Mutating a nanobody against a Spirochaetota hemerythrin

Target sequence: MPIFEWDKDFEVTVETFNEQHRYLVSLINNLYNEMKAGKGSAYMEKLLDELVVYAASHFQNEEEMMDKHQFPELEIHRNEHENFKSRLKELCKNYYNKKSKLEIETFQFLKNWLSRHILGLDQKYSEFFRGKL

Starting nanobody (VHH): QVQLQESGGGLVQAGGSLRLSCAKSGRTSGIYSDGWFRQAPGKEREFVAAILNYLSLTNYADSVKGRFTILRDKGMNTAYLQMNSLEPEDTAVYYCAAGPGFGGSPEAYDFWGQGTQVTVSS

Computed backbone of the complex, before any changes:
Amino acid sequence: MPIFEWDKDFEVTVETFNEQHRYLVSLINNLYNEMKAGKGSAYMEKLLDELVVYAASHFQNEEEMMDKHQFPELEIHRNEHENFKSRLKELCKNYYNKKSKLEIETFQFLKNWLSRHILGLDQKYSEFFRGKL
Amino acid sequence: QVQLQESGGGLVQAGGSLRLSCAKSGRTSGIYSDGWFRQAPGKEREFVAAILNYLSLTNYADSVKGRFTILRDKGMNTAYLQMNSLEPEDTAVYYCAAGPGFGGSPEAYDFWGQGTQVTVSS
Repeated sequence: MPIFEWDKDFEVTVETFNEQHRYLVSLINNLYNEMKAGKGSAYMEKLLDELVVYAASHFQNEEEMMDKHQFPELEIHRNEHENFKSRLKELCKNYYNKKSKLEIETFQFLKNWLSRHILGLDQKYSEFFRGKL
Repeated sequence: QVQLQESGGGLVQAGGSLRLSCAKSGRTSGIYSDGWFRQAPGKEREFVAAILNYLSLTNYADSVKGRFTILRDKGMNTAYLQMNSLEPEDTAVYYCAAGPGFGGSPEAYDFWGQGTQVTVSS
């Protein structure tokens, strides 16, 4: 059973961003299930690779859309995206240095990102774009 | 549909240096990492080094740390492996790899070159 089910609270007005957000939700659910099965450490390499894909494909697309339509809080979003990338770099480095309990740290990071960024900050651009798309 | 071509292999005496190159051609979208692996006769292919371009992060196998450097040319689709202080145990076929992943496992990489021979004589 997934810990997070996709529903309307996650939705934004740009459907390609919804697809990318669903992808992240699926990664969080997979990590949780692997951790419950005692396989969280074994999943970490695949997970970190997929988080790079998520960040690289999603953040640039969001920032370009916000810039194109002159969204007032673009810089706040850019800063949040840079913080995510910085934290992801640290997680990757710690993985290769074989730090213990990395799956727990990663899960807590992703859960906070989902809550604060996707359910919070991203909803602001969704409201902004509702009158412009 | 990326194609990778290694170059720069050859024969070198112990203590010497070589620089390997890996040129990528074709579509490179979705490729975030360049890697180098090697395979000595009778052994499994092993990880040597990787660079995750998106995060500017490098990683090295313990056996090559401090001796090898993975580099990337800014304006070109070429990755390099600078190999210094070579030892006979570095003798192997060296393969470049590219893909969406960064890990030390071959499964993280979708595309591979044909390999270039490096031979380090005593």

The site on this hemerythrin is mostly helical. One stretch runs from Glu45 to Phe59, mixing acidic and small hydrophobic residues; the other, from Lys85 to Lys98, places Leu88, Cys92 and Tyr96 among lysines. The nanobody reaches it with all three CDR loops. Residues are numbered sequentially along each chain, not by an antibody scheme.

All structures and outcomes here are computed, and none is measured by experiment. Each candidate is made from the reference, the best design so far, and compared with it. Every mutation is in the nanobody.

1. In CDR2, Tyr54 lies against the target's Ala55, Ala56 and Lys85 and hydrogen-bonds to the Ala55 backbone. Would you expect Y54L to loosen the nanobody's hold? Prediction: yes, it loosens, and the reference stays. The candidate cannot be placed reliably on the target. Leucine lacks both the broad ring and the hydroxyl, and either loss may matter.

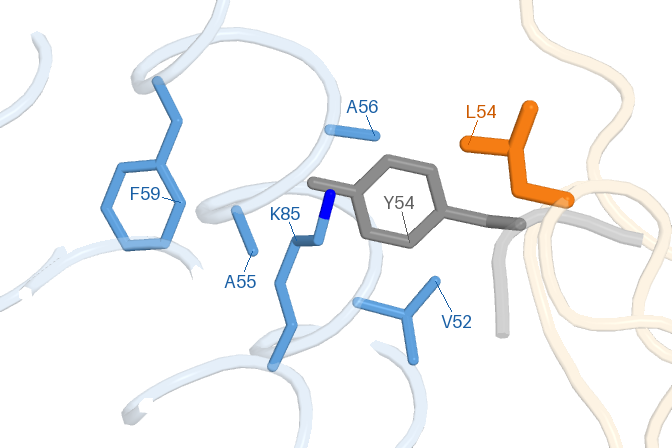
Y54L overlaid on the reference pose near Ala55, Ala56 and Lys85, with the old side chain gray, the new one orange and target residues blue. The close-ups each come from a single predicted structure, whose polar contacts are dashed; the text follows the consensus of the predictions, so the two can differ.

2. Gly101, in CDR3, only grazes the target's Asp49. With G101N, would the nanobody hold on more firmly? Prediction: no, less firmly, so glycine stays. No dependable binding mode emerges. So faint a contact explains little, but the loop may need glycine's small size or backbone freedom.

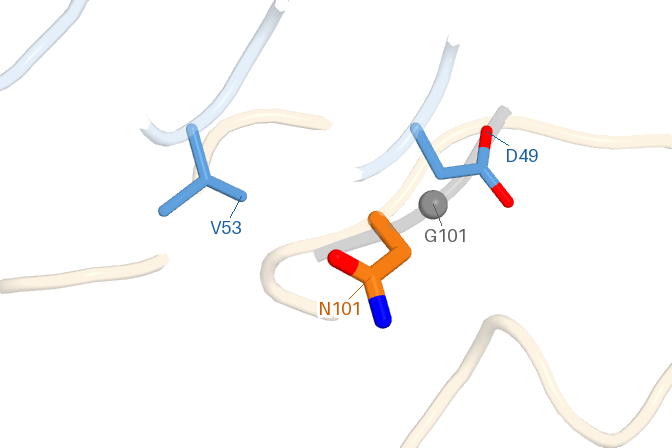
G101N with target residues Asp49 and Val53.

3. Tyr32, in CDR1, rests on the target's Val53 and Ala56. Where does Y32H belong: stronger binder, weaker binder or no change? Prediction: weaker binder, and it is dropped. Its position on the target is uncertain. Histidine's smaller, more polar ring probably covers this hydrophobic patch less well.

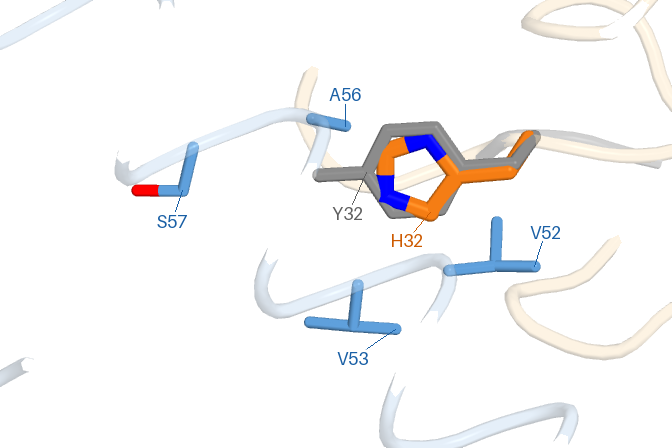
Y32H with target residues Val52, Val53, Ala56 and Ser57.

4. Leu55, in CDR2, sits against the target's Lys85, Leu88 and Lys89, and its backbone hydrogen-bonds to Lys89. What does L55R do to complex formation? Prediction: it is disfavoured, and leucine remains. The modelling finds no trustworthy arrangement. Arginine would bring positive charge between lysines and probably suits Leu88 less well.

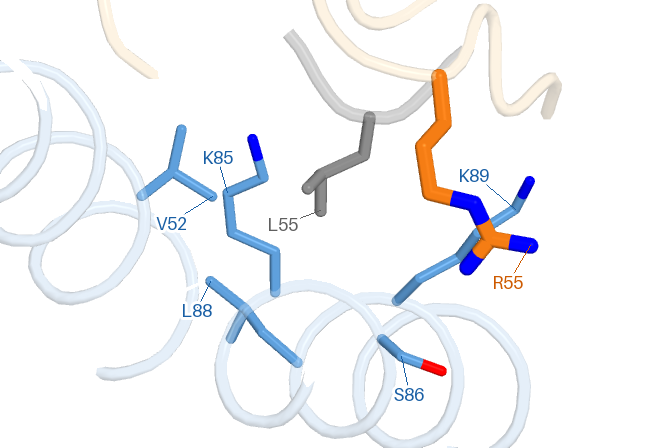
L55R overlaid on the reference pose near Lys85, Leu88 and Lys89.

5. Phe102, in CDR3, leans on the target's Tyr96 and makes backbone hydrogen bonds to Asp49 and Tyr96. How does F102I fare against the reference? Prediction: it fares better and becomes the reference. Ile102 still leans on Tyr96, but the hydrogen bonds are gone, so the contacts do not explain the gain. A compact hydrophobic side chain may fit more easily than a ring.

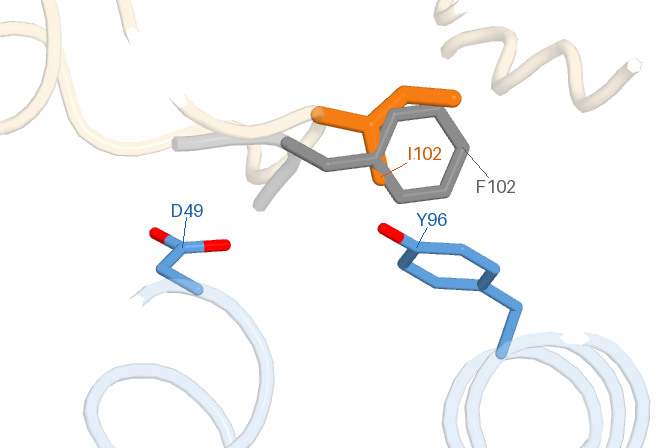
F102I with target residues Asp49 and Tyr96.

6. Ser105, in CDR3, now only brushes the target's Glu45. Would you expect S105R to loosen the hold? Prediction: no, it tightens it, and the mutation is kept. Arg105 forms a salt bridge with Asp49, lies along Glu45 and Lys46, and hydrogen-bonds to Glu45 through its backbone. Ile102 also gains contact with Glu45 and Leu48 and a backbone hydrogen bond to Asp49. A long, positive side chain seems to anchor the loop on this acidic patch.

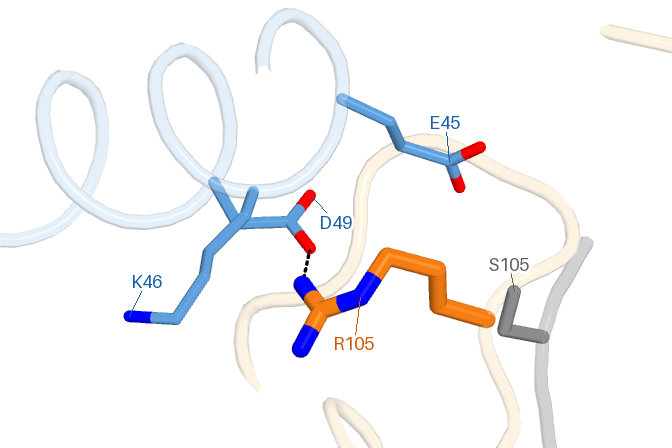
S105R with target residues Glu45, Lys46 and Asp49.

7. Leu52, in CDR2, presses against the target's Val52. Would L52I give a firmer hold? Prediction: yes, firmer, and it is carried forward. Ile52 itself just skims Tyr96, while the nanobody's Tyr54 takes up contact with Val52. The benefit may be indirect, with the change in branching letting a neighbour settle closer.

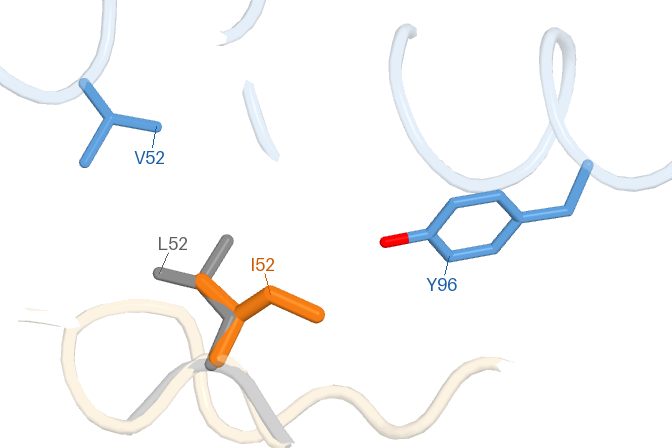
L52I with target residues Val52 and Tyr96.

8. Ser56, in CDR2, scarcely reaches the target's Lys89, and Pro100, in CDR3, rests on its Val53. Is S56D/P100A a stronger binder, a weaker binder or no change? Prediction: stronger binder, and both mutations join the reference. Asp56 remains at the fringe of Lys89, and Ala100 lightly meets Asp49, Val52 and Val53. These contacts do not account for the gain. Negative charge near a lysine or a more flexible loop could help, but neither mutation is tested alone.

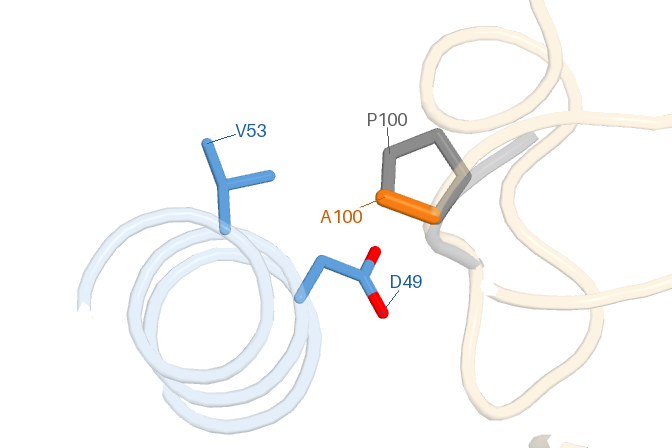
P100A with target residues Asp49 and Val53.

9. Ile102 now nestles among the target's Glu45, Leu48, Cys92 and Tyr96, with backbone hydrogen bonds to Asp49 and Tyr96. How does I102D affect complex formation? Prediction: it is strongly disfavoured, so isoleucine stays. No reliable complex is obtained. Aspartate would put a charge in a largely hydrophobic niche beside Glu45 and Asp49, probably causing both costly water loss and repulsion.

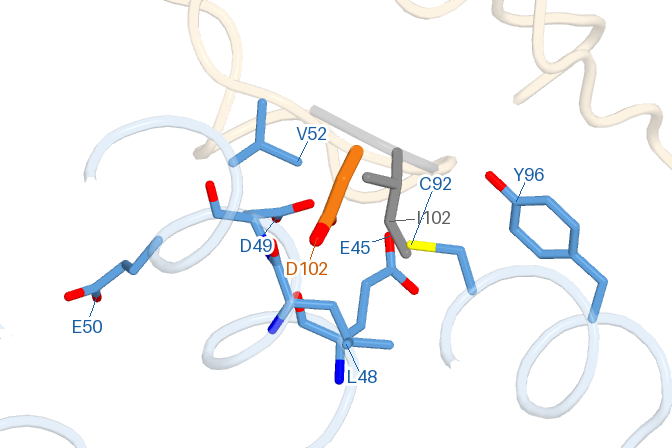
I102D overlaid on the reference pose near Glu45, Leu48, Asp49, Cys92 and Tyr96.

10. From that same niche, how does I102F, a return to the starting residue, compare with the reference? Prediction: it fares far worse and is discarded. Phe102 keeps contact with Cys92 and Tyr96 and the backbone bond to Asp49, but loses Glu45, Leu48 and the bond to Tyr96. The nanobody's Leu55 gains packing against Lys89, while its Tyr32 leaves Val52. Hydrophobicity alone seems insufficient; shape probably matters too.

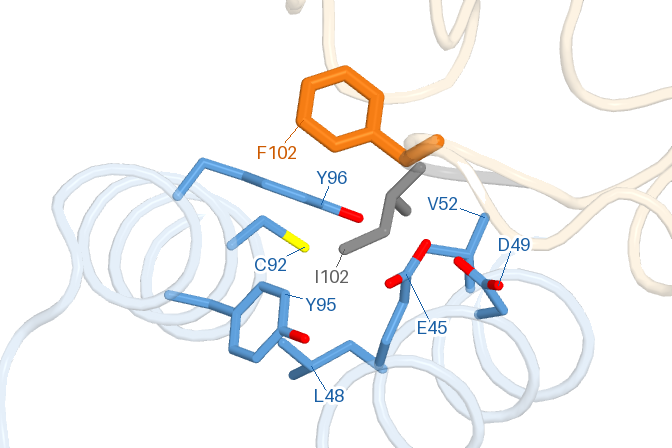
I102F with target residues Glu45, Leu48, Asp49, Cys92 and Tyr96.

11. In CDR2, Leu55 lies against the target's Leu88 with a backbone hydrogen bond to Lys89, and Asn59 rests on Tyr96. Would you expect L55Y/N59H to loosen the hold? Prediction: yes, greatly, and neither is kept. Tyr55 trades Leu88 for packing against Lys85 and Lys89 and a hydrogen bond to the Lys85 backbone; His59 stays on Tyr96. Ile52 and Leu57 reach the target's Cys92, but Tyr54 loses Ala55, Ala56 and its backbone bond to Lys85. The bulkier pair may shift the loop, though the blame cannot be divided.

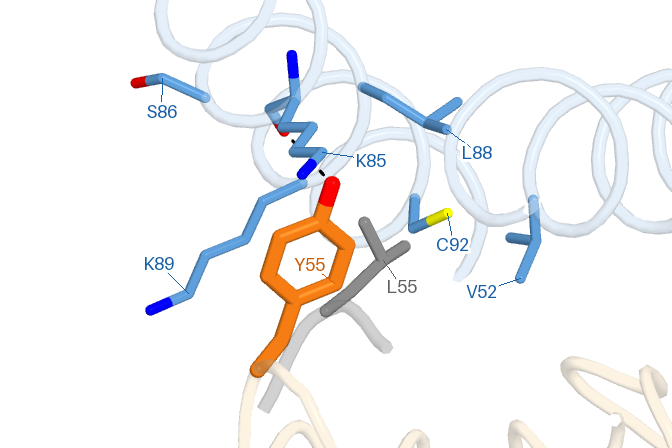
L55Y with target residues Lys85, Leu88 and Lys89.

12. Ala108, in CDR3, sits against the target's Asp49. With A108N, would the nanobody hold on more firmly? Prediction: no, less firmly, so alanine remains. Asn108 hydrogen-bonds to Glu45, but Gly104 and Arg105 lose their backbone bonds to that residue, and Ile102 no longer packs against Tyr96. The new bond seems to come at the expense of the loop's existing fit.

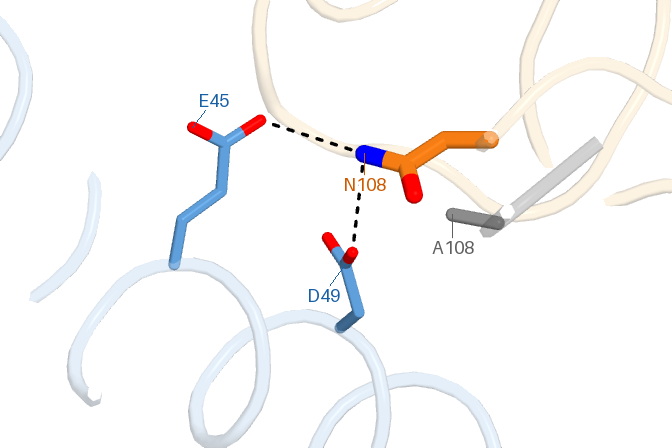
A108N with target residues Glu45 and Asp49.

13. Ile102 still spans the target's Glu45, Leu48, Cys92 and Tyr96. Which bin takes I102Y: stronger, weaker or no change? Prediction: a much weaker binder, and it is set aside. Tyr102 keeps and loses the same contacts as phenylalanine. The nanobody's Ile52, Tyr54 and Leu55 find new contacts, but Tyr32 leaves the target's Val52, and the backbone bonds from Tyr54 to Lys85 and from Arg105 to Glu45 disappear. An aromatic ring again appears to fit this niche poorly.

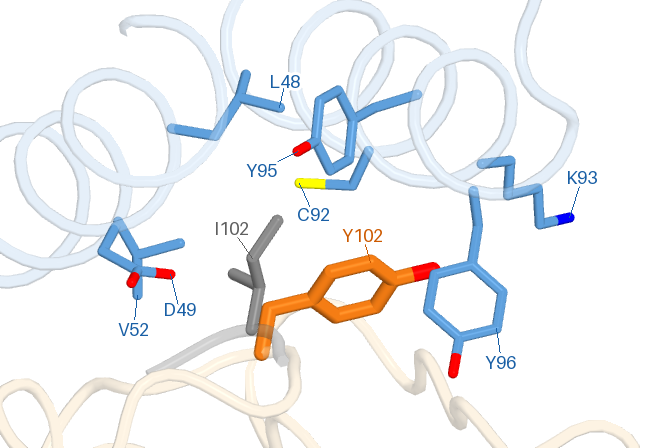
I102Y with target residues Leu48, Asp49, Cys92 and Tyr96.

14. Tyr54 covers the target's Val52, Ala55, Ala56 and Lys85, with a backbone hydrogen bond to Lys85, while Gly103, in CDR3, only skirts Glu45 and Asp49. What does Y54G/G103L do to complex formation? Prediction: it is strongly disfavoured, and the reference stands. The candidate has no dependable placement. Removing the ring is a plausible cause, given Y54L, but leucine could also crowd CDR3.

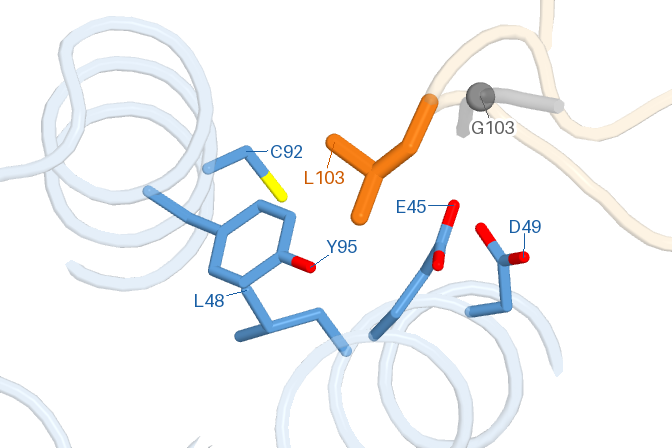
G103L with target residues Glu45, Leu48, Asp49, Cys92 and Tyr95.

15. Asn59 rests on the target's Tyr96, and the backbone of Gly104, in CDR3, hydrogen-bonds to Glu45. How does N59S/G104V fare? Prediction: far worse, and both are dropped. Ser59, Val104 and Ile52 all meet Tyr96, and Leu55 and Leu57 reach Cys92. However, the Gly104 bond is gone, Arg105 loses Lys46 and its salt bridge, and Ala108 leaves Asp49. Valine may pull CDR3 off the acidic patch, though its effect is not isolated.

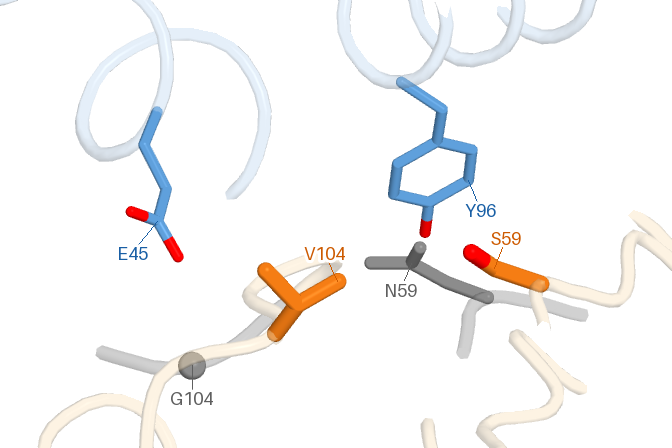
N59S/G104V with target residues Glu45 and Tyr96.

16. Asp56 makes only glancing contact with the target's Lys89. Would you expect D56E to loosen the hold? Prediction: no, it is about unchanged, and aspartate stays. Glu56 meets Lys89 just as lightly. With the charge preserved, extra length seems to matter little at this edge.

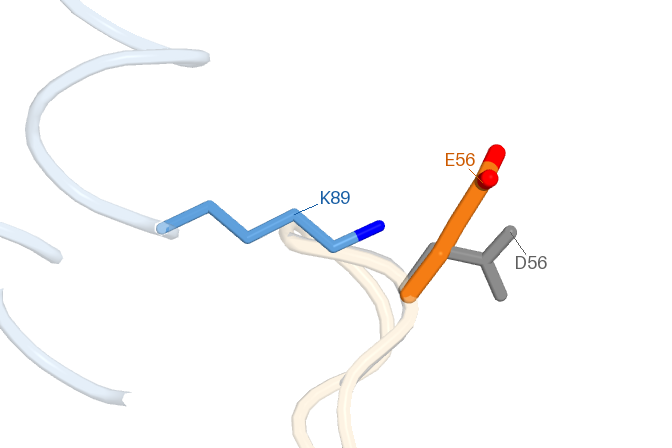
D56E with target residue Lys89.

The best design carries L52I/S56D/P100A/F102I/S105R. It is predicted to bind far better than the starting nanobody, and its interface is modelled with confidence.

Final sequence: QVQLQESGGGLVQAGGSLRLSCAKSGRTSGIYSDGWFRQAPGKEREFVAAIINYLDLTNYADSVKGRFTILRDKGMNTAYLQMNSLEPEDTAVYYCAAGAGIGGRPEAYDFWGQGTQVTVSS

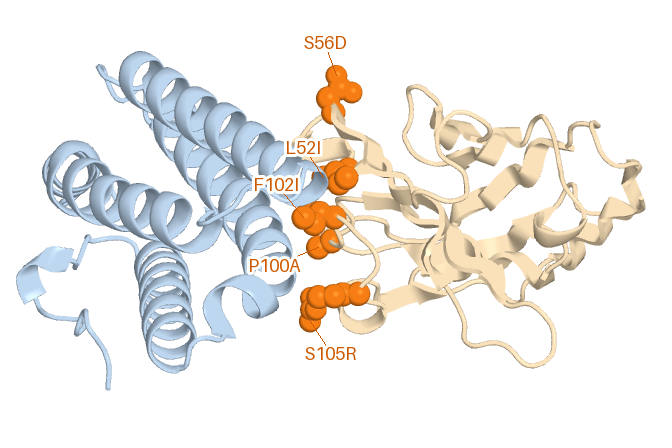
The whole final complex, with the target pale blue, the nanobody pale orange and side chains that differ from the start as orange spheres.

What does this target want from a binder? In CDR3, the predictions favour a compact, branched hydrophobic residue at 102, where isoleucine reaches the target's Leu48, Cys92 and Tyr96, and a long, positive one at 105, where arginine pairs with Asp49. Around them, they favour keeping Gly101 and Ala108 small. Gly103 and Gly104 also look worth keeping, although each is changed only alongside another mutation.

In the other loops, the predictions favour tyrosines at 32 and 54 over the target's Val52, Ala55 and Ala56, isoleucine at 52, and leucine at 55 against Leu88. The nanobody's Leu57 and Asn59 complete the interface along Lys89, Lys93 and Tyr96. Asp56 and Ala100 are supported only as a pair, and glutamate does about as well at 56.

The predictions argue against an acid or an aromatic ring at 102, positive charge at 55 among the target's lysines, smaller replacements for either tyrosine, and new contacts that cost CDR3 its hold on Glu45 and Asp49.